# Recognition of a tRNA Ligase C-Terminal Domain by an Antibody Fv

Target, the His/Gly/Thr/Pro-type tRNA ligase C-terminal domain-containing protein from Helicobacter canis: MQVIIANTKNEQQSRYALELYQALLARGVAVLCDDRDLRFGAKMADFELVGAALYGIVVGKGLESGVIECIKRDGLEKQELSATEVQVVCEAIMERLER

Starting binder, an antibody Fv with heavy chain (HC) and light chain (LC), each numbered sequentially: VH: QVQLLESGAELARPGASVKLSCKASGYTYTGYDYQWVRQRPGQGLEWIGAIFLFNGFTRYSQKFKGKATLTADTSSSTASMQLSSLASEDSAVYYCARYDTTTAYWGQGTSVTVSS VL: DIQMTQSPSSLSASLGGKVTITCKANQDIEKAVAWYQHKPGKGPRLLIYYSYKLQSGISSRFSGSGSGRDYSFSISNLEPEDAATYYCLQQYSLSYTFGGGTKLEIK

Co-folded model of the target and the binder:
Amino acid sequence: MQVIIANTKNEQQSRYALELYQALLARGVAVLCDDRDLRFGAKMADFELVGAALYGIVVGKGLESGVIECIKRDGLEKQELSATEVQVVCEAIMERLER
Amino acid sequence: QVQLLESGAELARPGASVKLSCKASGYTYTGYDYQWVRQRPGQGLEWIGAIFLFNGFTRYSQKFKGKATLTADTSSSTASMQLSSLASEDSAVYYCARYDTTTAYWGQGTSVTVSS
Amino acid sequence: DIQMTQSPSSLSASLGGKVTITCKANQDIEKAVAWYQHKPGKGPRLLIYYSYKLQSGISSRFSGSGSGRDYSFSISNLEPEDAATYYCLQQYSLSYTFGGGTKLEIK
Repeated sequence: MQVIIANTKNEQQSRYALELYQALLARGVAVLCDDRDLRFGAKMADFELVGAALYGIVVGKGLESGVIECIKRDGLEKQELSATEVQVVCEAIMERLER
Repeated sequence: QVQLLESGAELARPGASVKLSCKASGYTYTGYDYQWVRQRPGQGLEWIGAIFLFNGFTRYSQKFKGKATLTADTSSSTASMQLSSLASEDSAVYYCARYDTTTAYWGQGTSVTVSS
Repeated sequence: DIQMTQSPSSLSASLGGKVTITCKANQDIEKAVAWYQHKPGKGPRLLIYYSYKLQSGISSRFSGSGSGRDYSFSISNLEPEDAATYYCLQQYSLSYTFGGGTKLEIK
């Protein structure tokens, strides 16, 4: 498993996360979307425990200003991505996975 | 197939406002935003702005802040752009676009002519 | 807003030939650039996205490359239908920017 997308039950965030999930799947990326009704901190704790994922993608409140977060499992560094067209965002994510 | 049906040509006087509309037919689930672009006579393409359908968030080029106002109505699959305080430099062909995960769908253009 | 400097502004080429157009951004845009074709009376047409990715349904005669600030777009085996104006578009920031355009004439 390469990518875990963590989102809330907010409708706008869930729709963006779903489109990103489907676009990554279509490109052959092993991806899981975590849309459980849990606090965000609990989702991230599970991400840290899974051990097989290389990246976490957070689709949260930042989407209101066009931002999603990319979190590398190794070192848990956060990076921001502009939430532009999903096909552009997918290619940016895939390039990060190759590293 | 998604098709974009744009509102008709506009003739306006300086200082007036016009509202252009763009309606998607053949709706797809994956609509992300509507974008607007213009071309003035003898000039290149200019990006105006976009509106995200999932939350109504708008983004504009600096040049068009205060000039253009973008709205969308998801129940009718219609995006609109209001151009205010029209001047002669706003005479142009205006294009709308709708993106999905794999491609962009573009309108044929709507002419706006501003004359005294 | 990010500035995109496109060159040349116009060029003329023979059928079956090859042309190359360049765009330079005033900052690193991490390959977030698209290339568009525009013909009078028609809407723009997406050819290339993310620097080098060929859009579905577009001929492989169109290609793109580049990273950082410097990007190139090429058309090989030119056909009469390639006469158009071509634009780069940066999609790195939320406020997109077109290059100035390149008008291609086919002899």

Every structure and every effect on binding described here was computed by a structure prediction model; none was measured.

## 1. HC Tyr29, HC Phe52 and LC Tyr49

HC tyrosine 29 to phenylalanine, HC phenylalanine 52 to glutamate and LC tyrosine 49 to arginine, made together in the binder, were predicted to weaken binding to the target by a wide margin. The parent sequence, meaning the best design so far, therefore stayed as it was. In it, HC Tyr29 (CDR-H1) packed against target Glu19, LC Tyr49 (framework) lay on target Gln87, and HC Phe52 (CDR-H2) only grazed target Ala83. The variant could not be placed reliably. Glu52 may have suffered from added negative charge near an acidic surface, but the three changes were not separated.

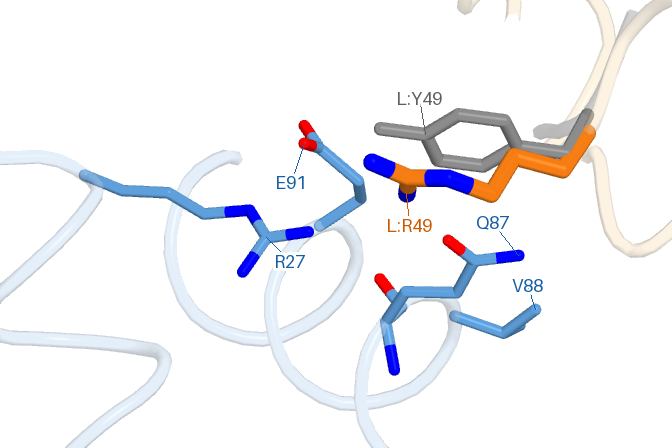
LC tyrosine 49 to arginine, with the old side chain in gray, the new one in orange and target residues Arg27, Gln87, Val88 and Glu91 in blue. The close-ups each come from a single predicted structure, whose polar contacts are dashed; the description keeps to bonds found in a majority of the models.

## 2. HC Tyr29, HC Phe54, HC Thr102 and LC Lys31

With HC tyrosine 29 to isoleucine, HC phenylalanine 54 to leucine, HC threonine 102 to aspartate and LC lysine 31 to valine, predicted binding came out far weaker than for the parent sequence, which was kept. LC Lys31 (CDR-L1) had formed a salt bridge with target Glu95, and HC Phe54 (CDR-H2) had packed on target Gln12, Tyr16 and Leu63. No trustworthy new contacts were modelled. Uncharged valine cannot replace the lysine's salt bridge, a likely part of the loss, though the shares of the four changes remain unknown.

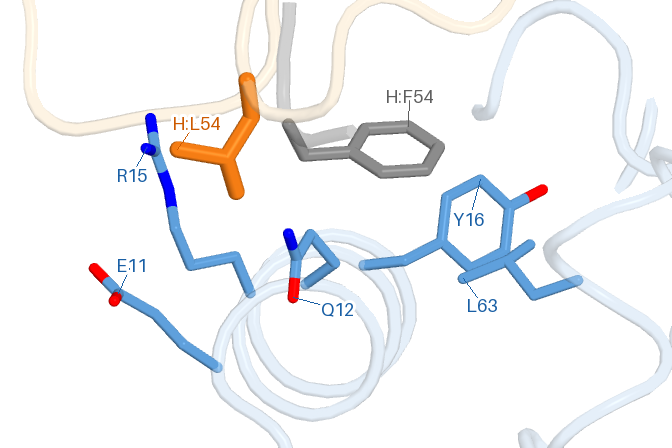
HC phenylalanine 54 to leucine, shown with target residues Glu11, Gln12, Arg15, Tyr16 and Leu63.

## 3. LC Glu30, LC Lys53 and LC Leu94

Binding to the target was examined for the variant with LC glutamate 30 to alanine, LC lysine 53 to serine and LC leucine 94 to tryptophan, and the predicted result was a large loss relative to the parent sequence, which was retained. LC Glu30 (CDR-L1) had paired with target Arg96, and LC Lys53 (CDR-L2) with target Glu91. Neither alanine nor serine carries a charge, so losing both salt bridges probably hurt. LC Leu94 (CDR-L3) had touched the target only lightly, and the effect of the bulkier tryptophan was not isolated.

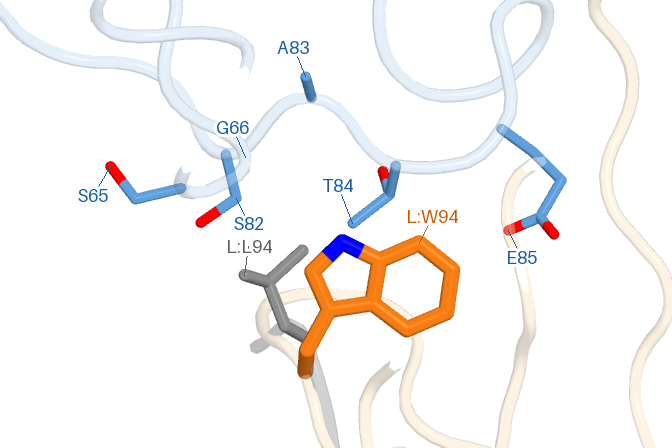
LC leucine 94 to tryptophan, shown with target residues Ser65, Gly66, Ser82, Ala83, Thr84 and Glu85.

## 4. HC Thr101

HC threonine 101 to leucine seemed to diminish affinity in the prediction, a plain loss, and the parent sequence stood. This CDR-H3 residue had made slight contact with target Glu19, Arg27 and Gln87. The leucine variant settled into no dependable arrangement. A larger, wholly nonpolar side chain was probably a poor match for a site bordered by charged and polar groups.

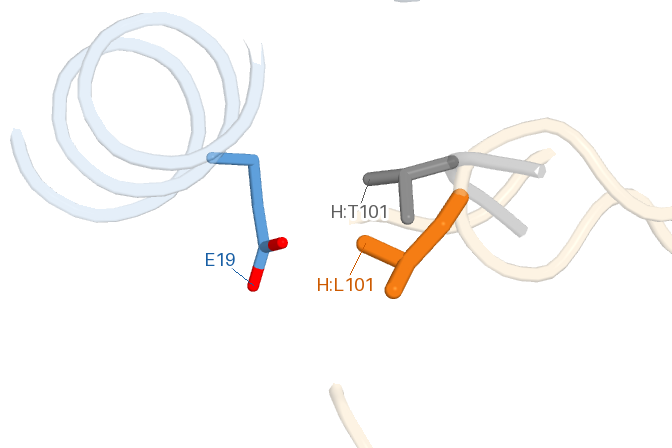
HC threonine 101 to leucine, shown with target residue Glu19.

## 5. LC Tyr50

LC tyrosine 50 to tryptophan in the binder was predicted to weaken binding to the target, plainly though not drastically, so the parent sequence was unchanged. In CDR-L2, Tyr50 had packed on target Glu91, Ala92 and Glu95 and hydrogen-bonded to Glu95. Tryptophan is aromatic too, but it is larger and lacks the hydroxyl, which may be why it was a poor substitute. Its own contacts could not be modelled with confidence.

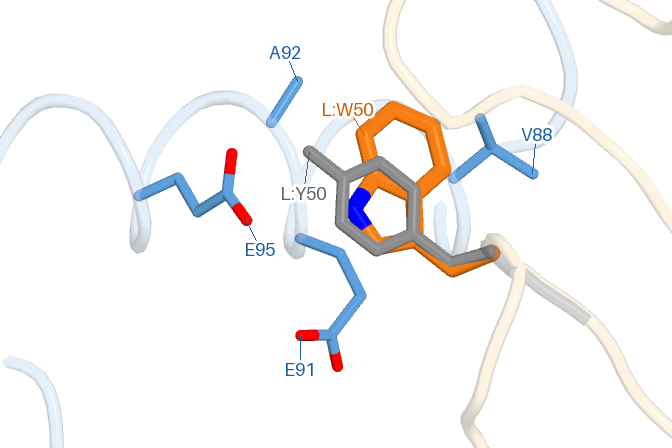
LC tyrosine 50 to tryptophan, shown with target residues Val88, Glu91, Ala92 and Glu95.

## 6. LC Tyr92

With LC tyrosine 92 to histidine, predicted binding came out about equal to that of the parent sequence, and the change was not carried forward. This CDR-L3 residue held target Ser82 through a backbone hydrogen bond, before and after. Because the backbone made that contact, replacing the side chain probably cost little.

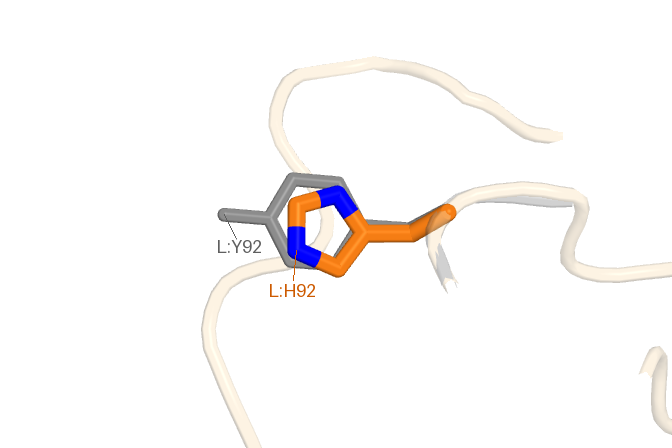
LC tyrosine 92 to histidine, with no target residue close enough to be drawn.

## 7. LC Gln91

Binding to the target was examined for the variant with LC glutamine 91 to asparagine, and the predicted result was a plain gain over the parent sequence. The change was carried forward. In CDR-L3, Gln91 had only brushed target Thr84, Glu85 and Val88, whereas Asn91 packed on Glu85 and hydrogen-bonded to it. The shorter amide seemingly suited this spot better. HC Asp33 also no longer sat close to Glu85, a contact between like charges.

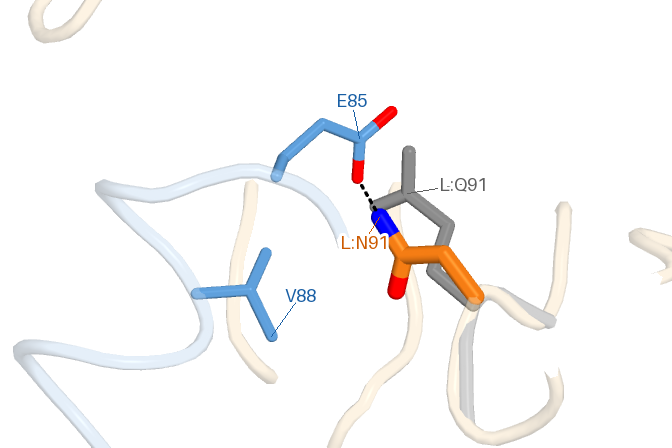
LC glutamine 91 to asparagine, shown with target residues Glu85 and Val88.

## 8. HC Phe54

HC phenylalanine 54 to leucine, now tested alone, seemed to leave affinity intact in the prediction, and the parent sequence was kept. Phe54 had packed on target Arg15, Tyr16 and Leu63; Leu54 kept only Arg15, while HC Tyr32 gained packing on target Glu19. Both side chains are hydrophobic, which may explain the tolerance.

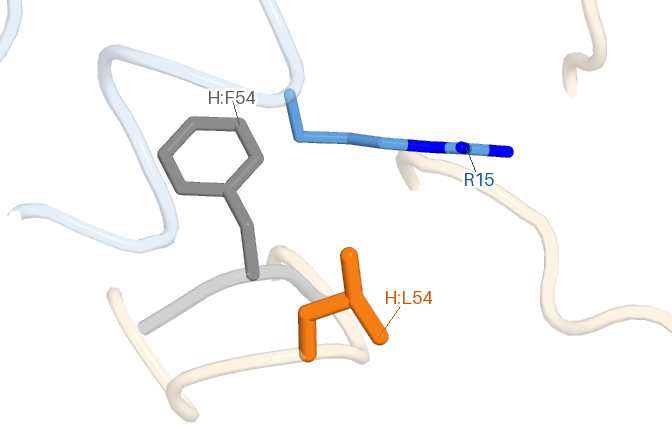
HC phenylalanine 54 to leucine, shown with target residue Arg15.

## 9. HC Tyr29, HC Thr101 and LC Asn91

HC tyrosine 29 to asparagine, HC threonine 101 to glutamate and LC asparagine 91 to arginine, combined in the binder, were predicted to weaken binding to the target severely. The parent sequence remained. There, HC Thr101 had packed on target Glu19, Ala23 and Val86, and LC Asn91 had hydrogen-bonded to target Glu85; Tyr29 had no steady contact. The variant's own placement was unreliable. Glu101 would bring negative charge near Glu19, a plausible penalty, but the blame cannot be divided.

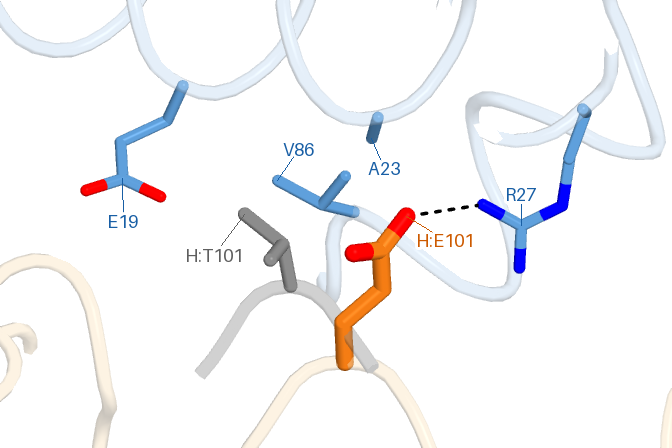
HC threonine 101 to glutamate, shown with target residues Glu19, Ala23, Arg27 and Val86.

## 10. HC Phe54, HC Thr101 and LC Ala32

With HC phenylalanine 54 to leucine, HC threonine 101 to alanine and LC alanine 32 to tyrosine, predicted binding came out plainly stronger than for the parent sequence, and all three changes were carried forward. LC Tyr32 (CDR-L1) packed on target Ser82, Val88 and Ala92, and its side chain hydrogen-bonded to the backbone of Ser82; alanine had barely reached Val88. HC Ala101 kept its packing on target Val86 and made a backbone hydrogen bond to Arg27. Leu54 lost steady contact. The larger aromatic at LC 32 may have helped, but it was not tested alone.

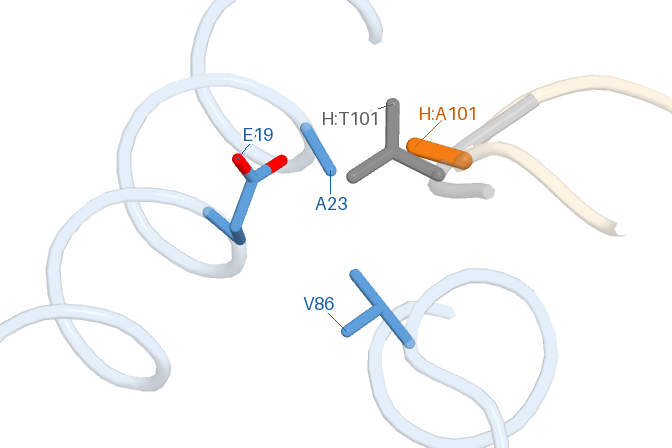
HC threonine 101 to alanine, shown with target residues Glu19, Ala23 and Val86.

## 11. HC Gly31

Binding to the target was examined for the variant with HC glycine 31 to valine, and the predicted result was parity with the parent sequence, which was kept. Val31 (CDR-H1) packed on target Tyr16 and Glu19, where glycine had made no steady contact. Elsewhere, LC Tyr52 lost its hydrogen bond to target Glu95, and HC Phe57 its packing on Glu64. Gains and losses may have cancelled.

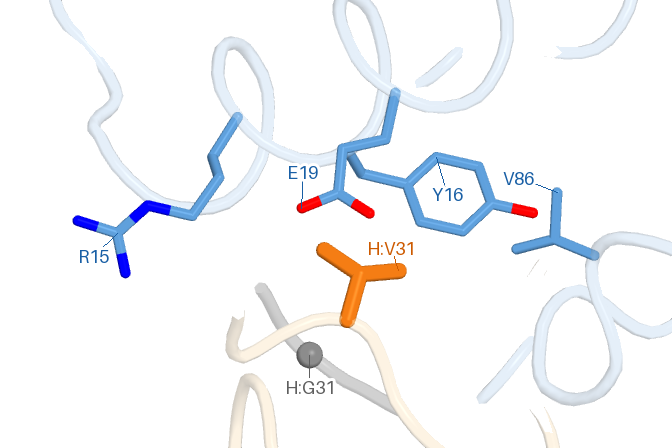
HC glycine 31 to valine, shown with target residues Arg15, Tyr16, Glu19 and Val86.

## 12. HC Tyr29, HC Gly56, HC Thr103 and LC Tyr52

HC tyrosine 29 to serine, HC glycine 56 to asparagine, HC threonine 103 to glycine and LC tyrosine 52 to arginine together seemed to enhance affinity in the prediction, a plain gain, and all four were carried forward. In CDR-L2, Arg52 exchanged the tyrosine's hydrogen bond to target Glu95 for a salt bridge with Glu98. The three HC positions had little or no contact before or after. Positive charge facing an acidic helix is the likeliest contributor, although no single change was isolated.

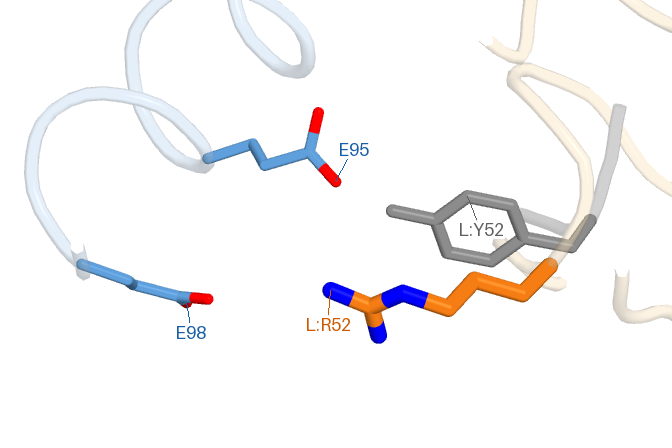
LC tyrosine 52 to arginine, shown with target residues Glu95 and Glu98.

## 13. LC Tyr92

LC tyrosine 92 to lysine in the binder was predicted to leave binding to the target about as it was, and the parent sequence did not change. Neither side chain made steady contact with the target in these models, which fits the small effect.

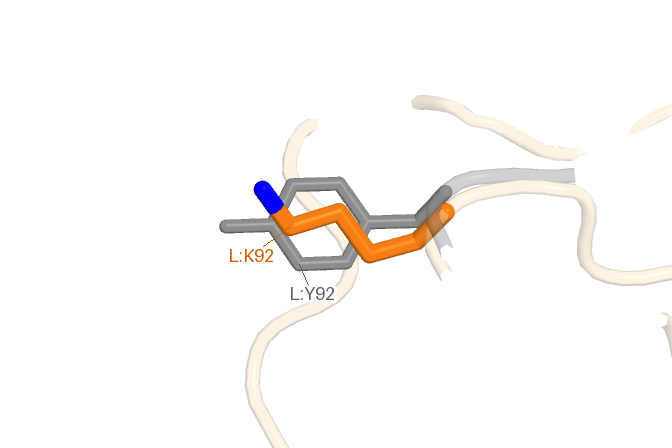
LC tyrosine 92 to lysine, with no target residue close enough to be drawn.

## 14. HC Phe52, LC Tyr49, LC Asn91 and LC Leu94

With HC phenylalanine 52 to asparagine, LC tyrosine 49 to glutamate, LC asparagine 91 to serine and LC leucine 94 to phenylalanine, predicted binding came out far weaker than for the parent sequence, which was retained. The binder shifted on the target. LC Tyr49 had packed on target Gln87 and Glu91; Glu49 packed on Val88 instead. Ser91 lost the hydrogen bond to target Glu85, and so did the unchanged HC Gln35. A negative charge near Glu91 may have been unfavorable, but the changes cannot be ranked.

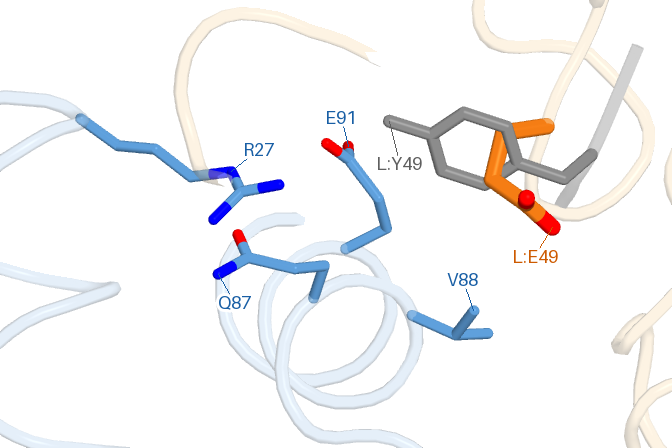
LC tyrosine 49 to glutamate, shown with target residues Arg27, Gln87, Val88 and Glu91.

## 15. HC Tyr34

Binding to the target was examined for the variant with HC tyrosine 34 to phenylalanine, and the predicted result was parity with the parent sequence, which stayed in place. This CDR-H1 residue had no steady target contact in either form, so losing its hydroxyl probably mattered little.

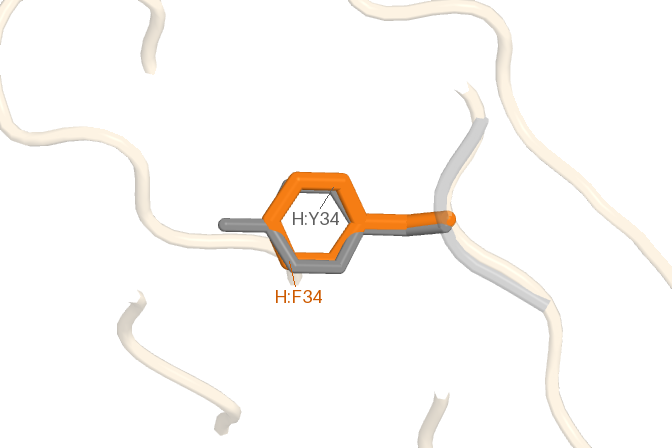
HC tyrosine 34 to phenylalanine, with no target residue close enough to be drawn.

## 16. HC Tyr32

HC tyrosine 32 to arginine seemed to leave affinity intact in the prediction, and the parent sequence was kept. Tyr32 (CDR-H1) had packed on target Glu19. Arg32 found no steady partner despite its opposite charge, but neighboring HC Gly31 gained a backbone hydrogen bond to Glu19, which may have compensated.

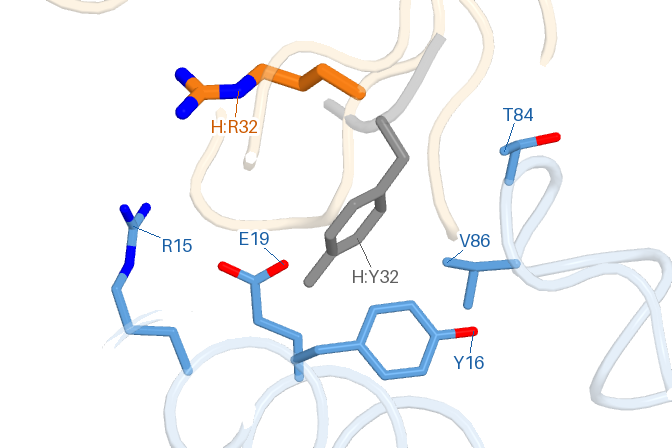
HC tyrosine 32 to arginine, shown with target residues Arg15, Tyr16, Glu19, Thr84 and Val86.

## 17. HC Asp33, HC Tyr34, HC Ala101 and LC Arg52

HC aspartate 33 to threonine, HC tyrosine 34 to phenylalanine, HC alanine 101 to serine and LC arginine 52 to tyrosine, joined in the binder, were predicted to weaken binding to the target by a wide margin, so the parent sequence stood. Ser101 kept both of alanine's contacts, and Thr33 still packed on target Thr84. Tyr52 only skimmed target Glu95, giving up the salt bridge with Glu98. That lost charge pairing may have contributed, but the contacts do not account for so large a drop.

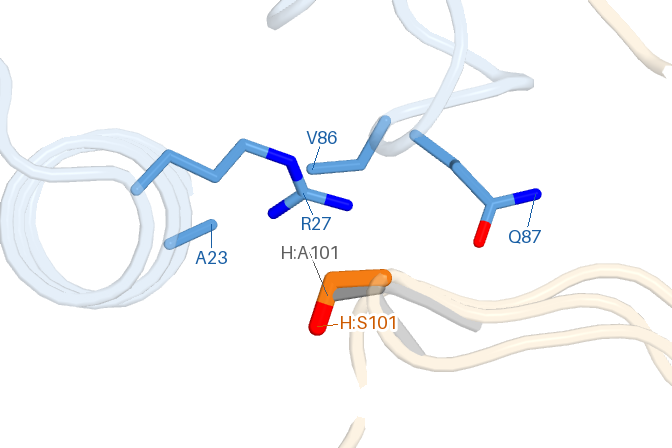
HC alanine 101 to serine, shown with target residues Ala23, Arg27, Val86 and Gln87.

## 18. HC Asp33

With HC aspartate 33 to lysine, predicted binding came out about equal to that of the parent sequence, and the change was not adopted. Asp33 (CDR-H1) had packed on target Thr84 with its negative charge close to Glu85. Lys33 removed that clash of like charges, and its side chain hydrogen-bonded to the backbone of Thr84. Yet HC Gln35 lost its hydrogen bond to Glu85, and HC Phe52 its packing on Tyr16 and Thr84, which may have offset the benefit.

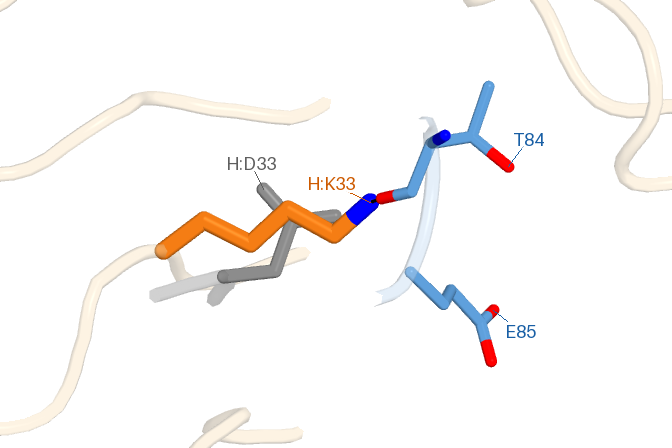
HC aspartate 33 to lysine, shown with target residues Thr84 and Glu85.

## The Best Design

The best design was the parent sequence established in round 12, predicted to bind far more strongly than the starting binder. It combined HC Ser29, Leu54, Asn56, Ala101 and Gly103 with LC Tyr32, Arg52 and Asn91.

Final binder, HC and LC: VH: QVQLLESGAELARPGASVKLSCKASGYTSTGYDYQWVRQRPGQGLEWIGAIFLLNNFTRYSQKFKGKATLTADTSSSTASMQLSSLASEDSAVYYCARYDATGAYWGQGTSVTVSS VL: DIQMTQSPSSLSASLGGKVTITCKANQDIEKYVAWYQHKPGKGPRLLIYYSRKLQSGISSRFSGSGSGRDYSFSISNLEPEDAATYYCLQNYSLSYTFGGGTKLEIK

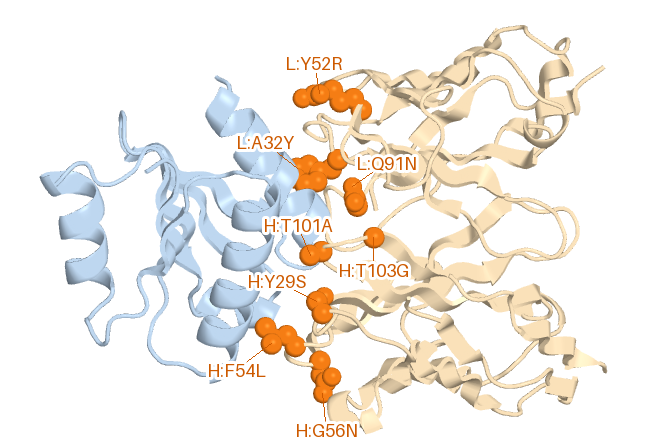
The whole final complex, with the target in pale blue, the binder in pale orange and the side chains that differ from the start as orange spheres.

## What This Target Wants from a Binder

The predictions favor a light chain that answers the target's acidic helix, with Lys31 facing Glu95, Lys53 facing Glu91 and Arg52 facing Glu98. Replacing any of these with a neutral residue occurred only in combinations that lost heavily. LC 50 favors tyrosine over tryptophan, and LC 91 favors asparagine over glutamine, beside Glu85. Tyrosine at LC 32 looks useful, though it was never isolated.

On the heavy chain, position 54 needs a hydrophobic side chain, and leucine served as well as phenylalanine. Position 101 favors a small residue: leucine alone was worse, while alanine belonged to a successful combination. HC Gln35 and LC Tyr96, which both hydrogen-bond to Glu85 in the final model, were never varied.

Added negative charge is best avoided near the target's glutamates; at HC 52, HC 101 and LC 49 it appeared only in heavily losing combinations. HC 31, 32, 33 and 34 and LC 92 each tolerated a single change, so they offer freedom more than predicted gain.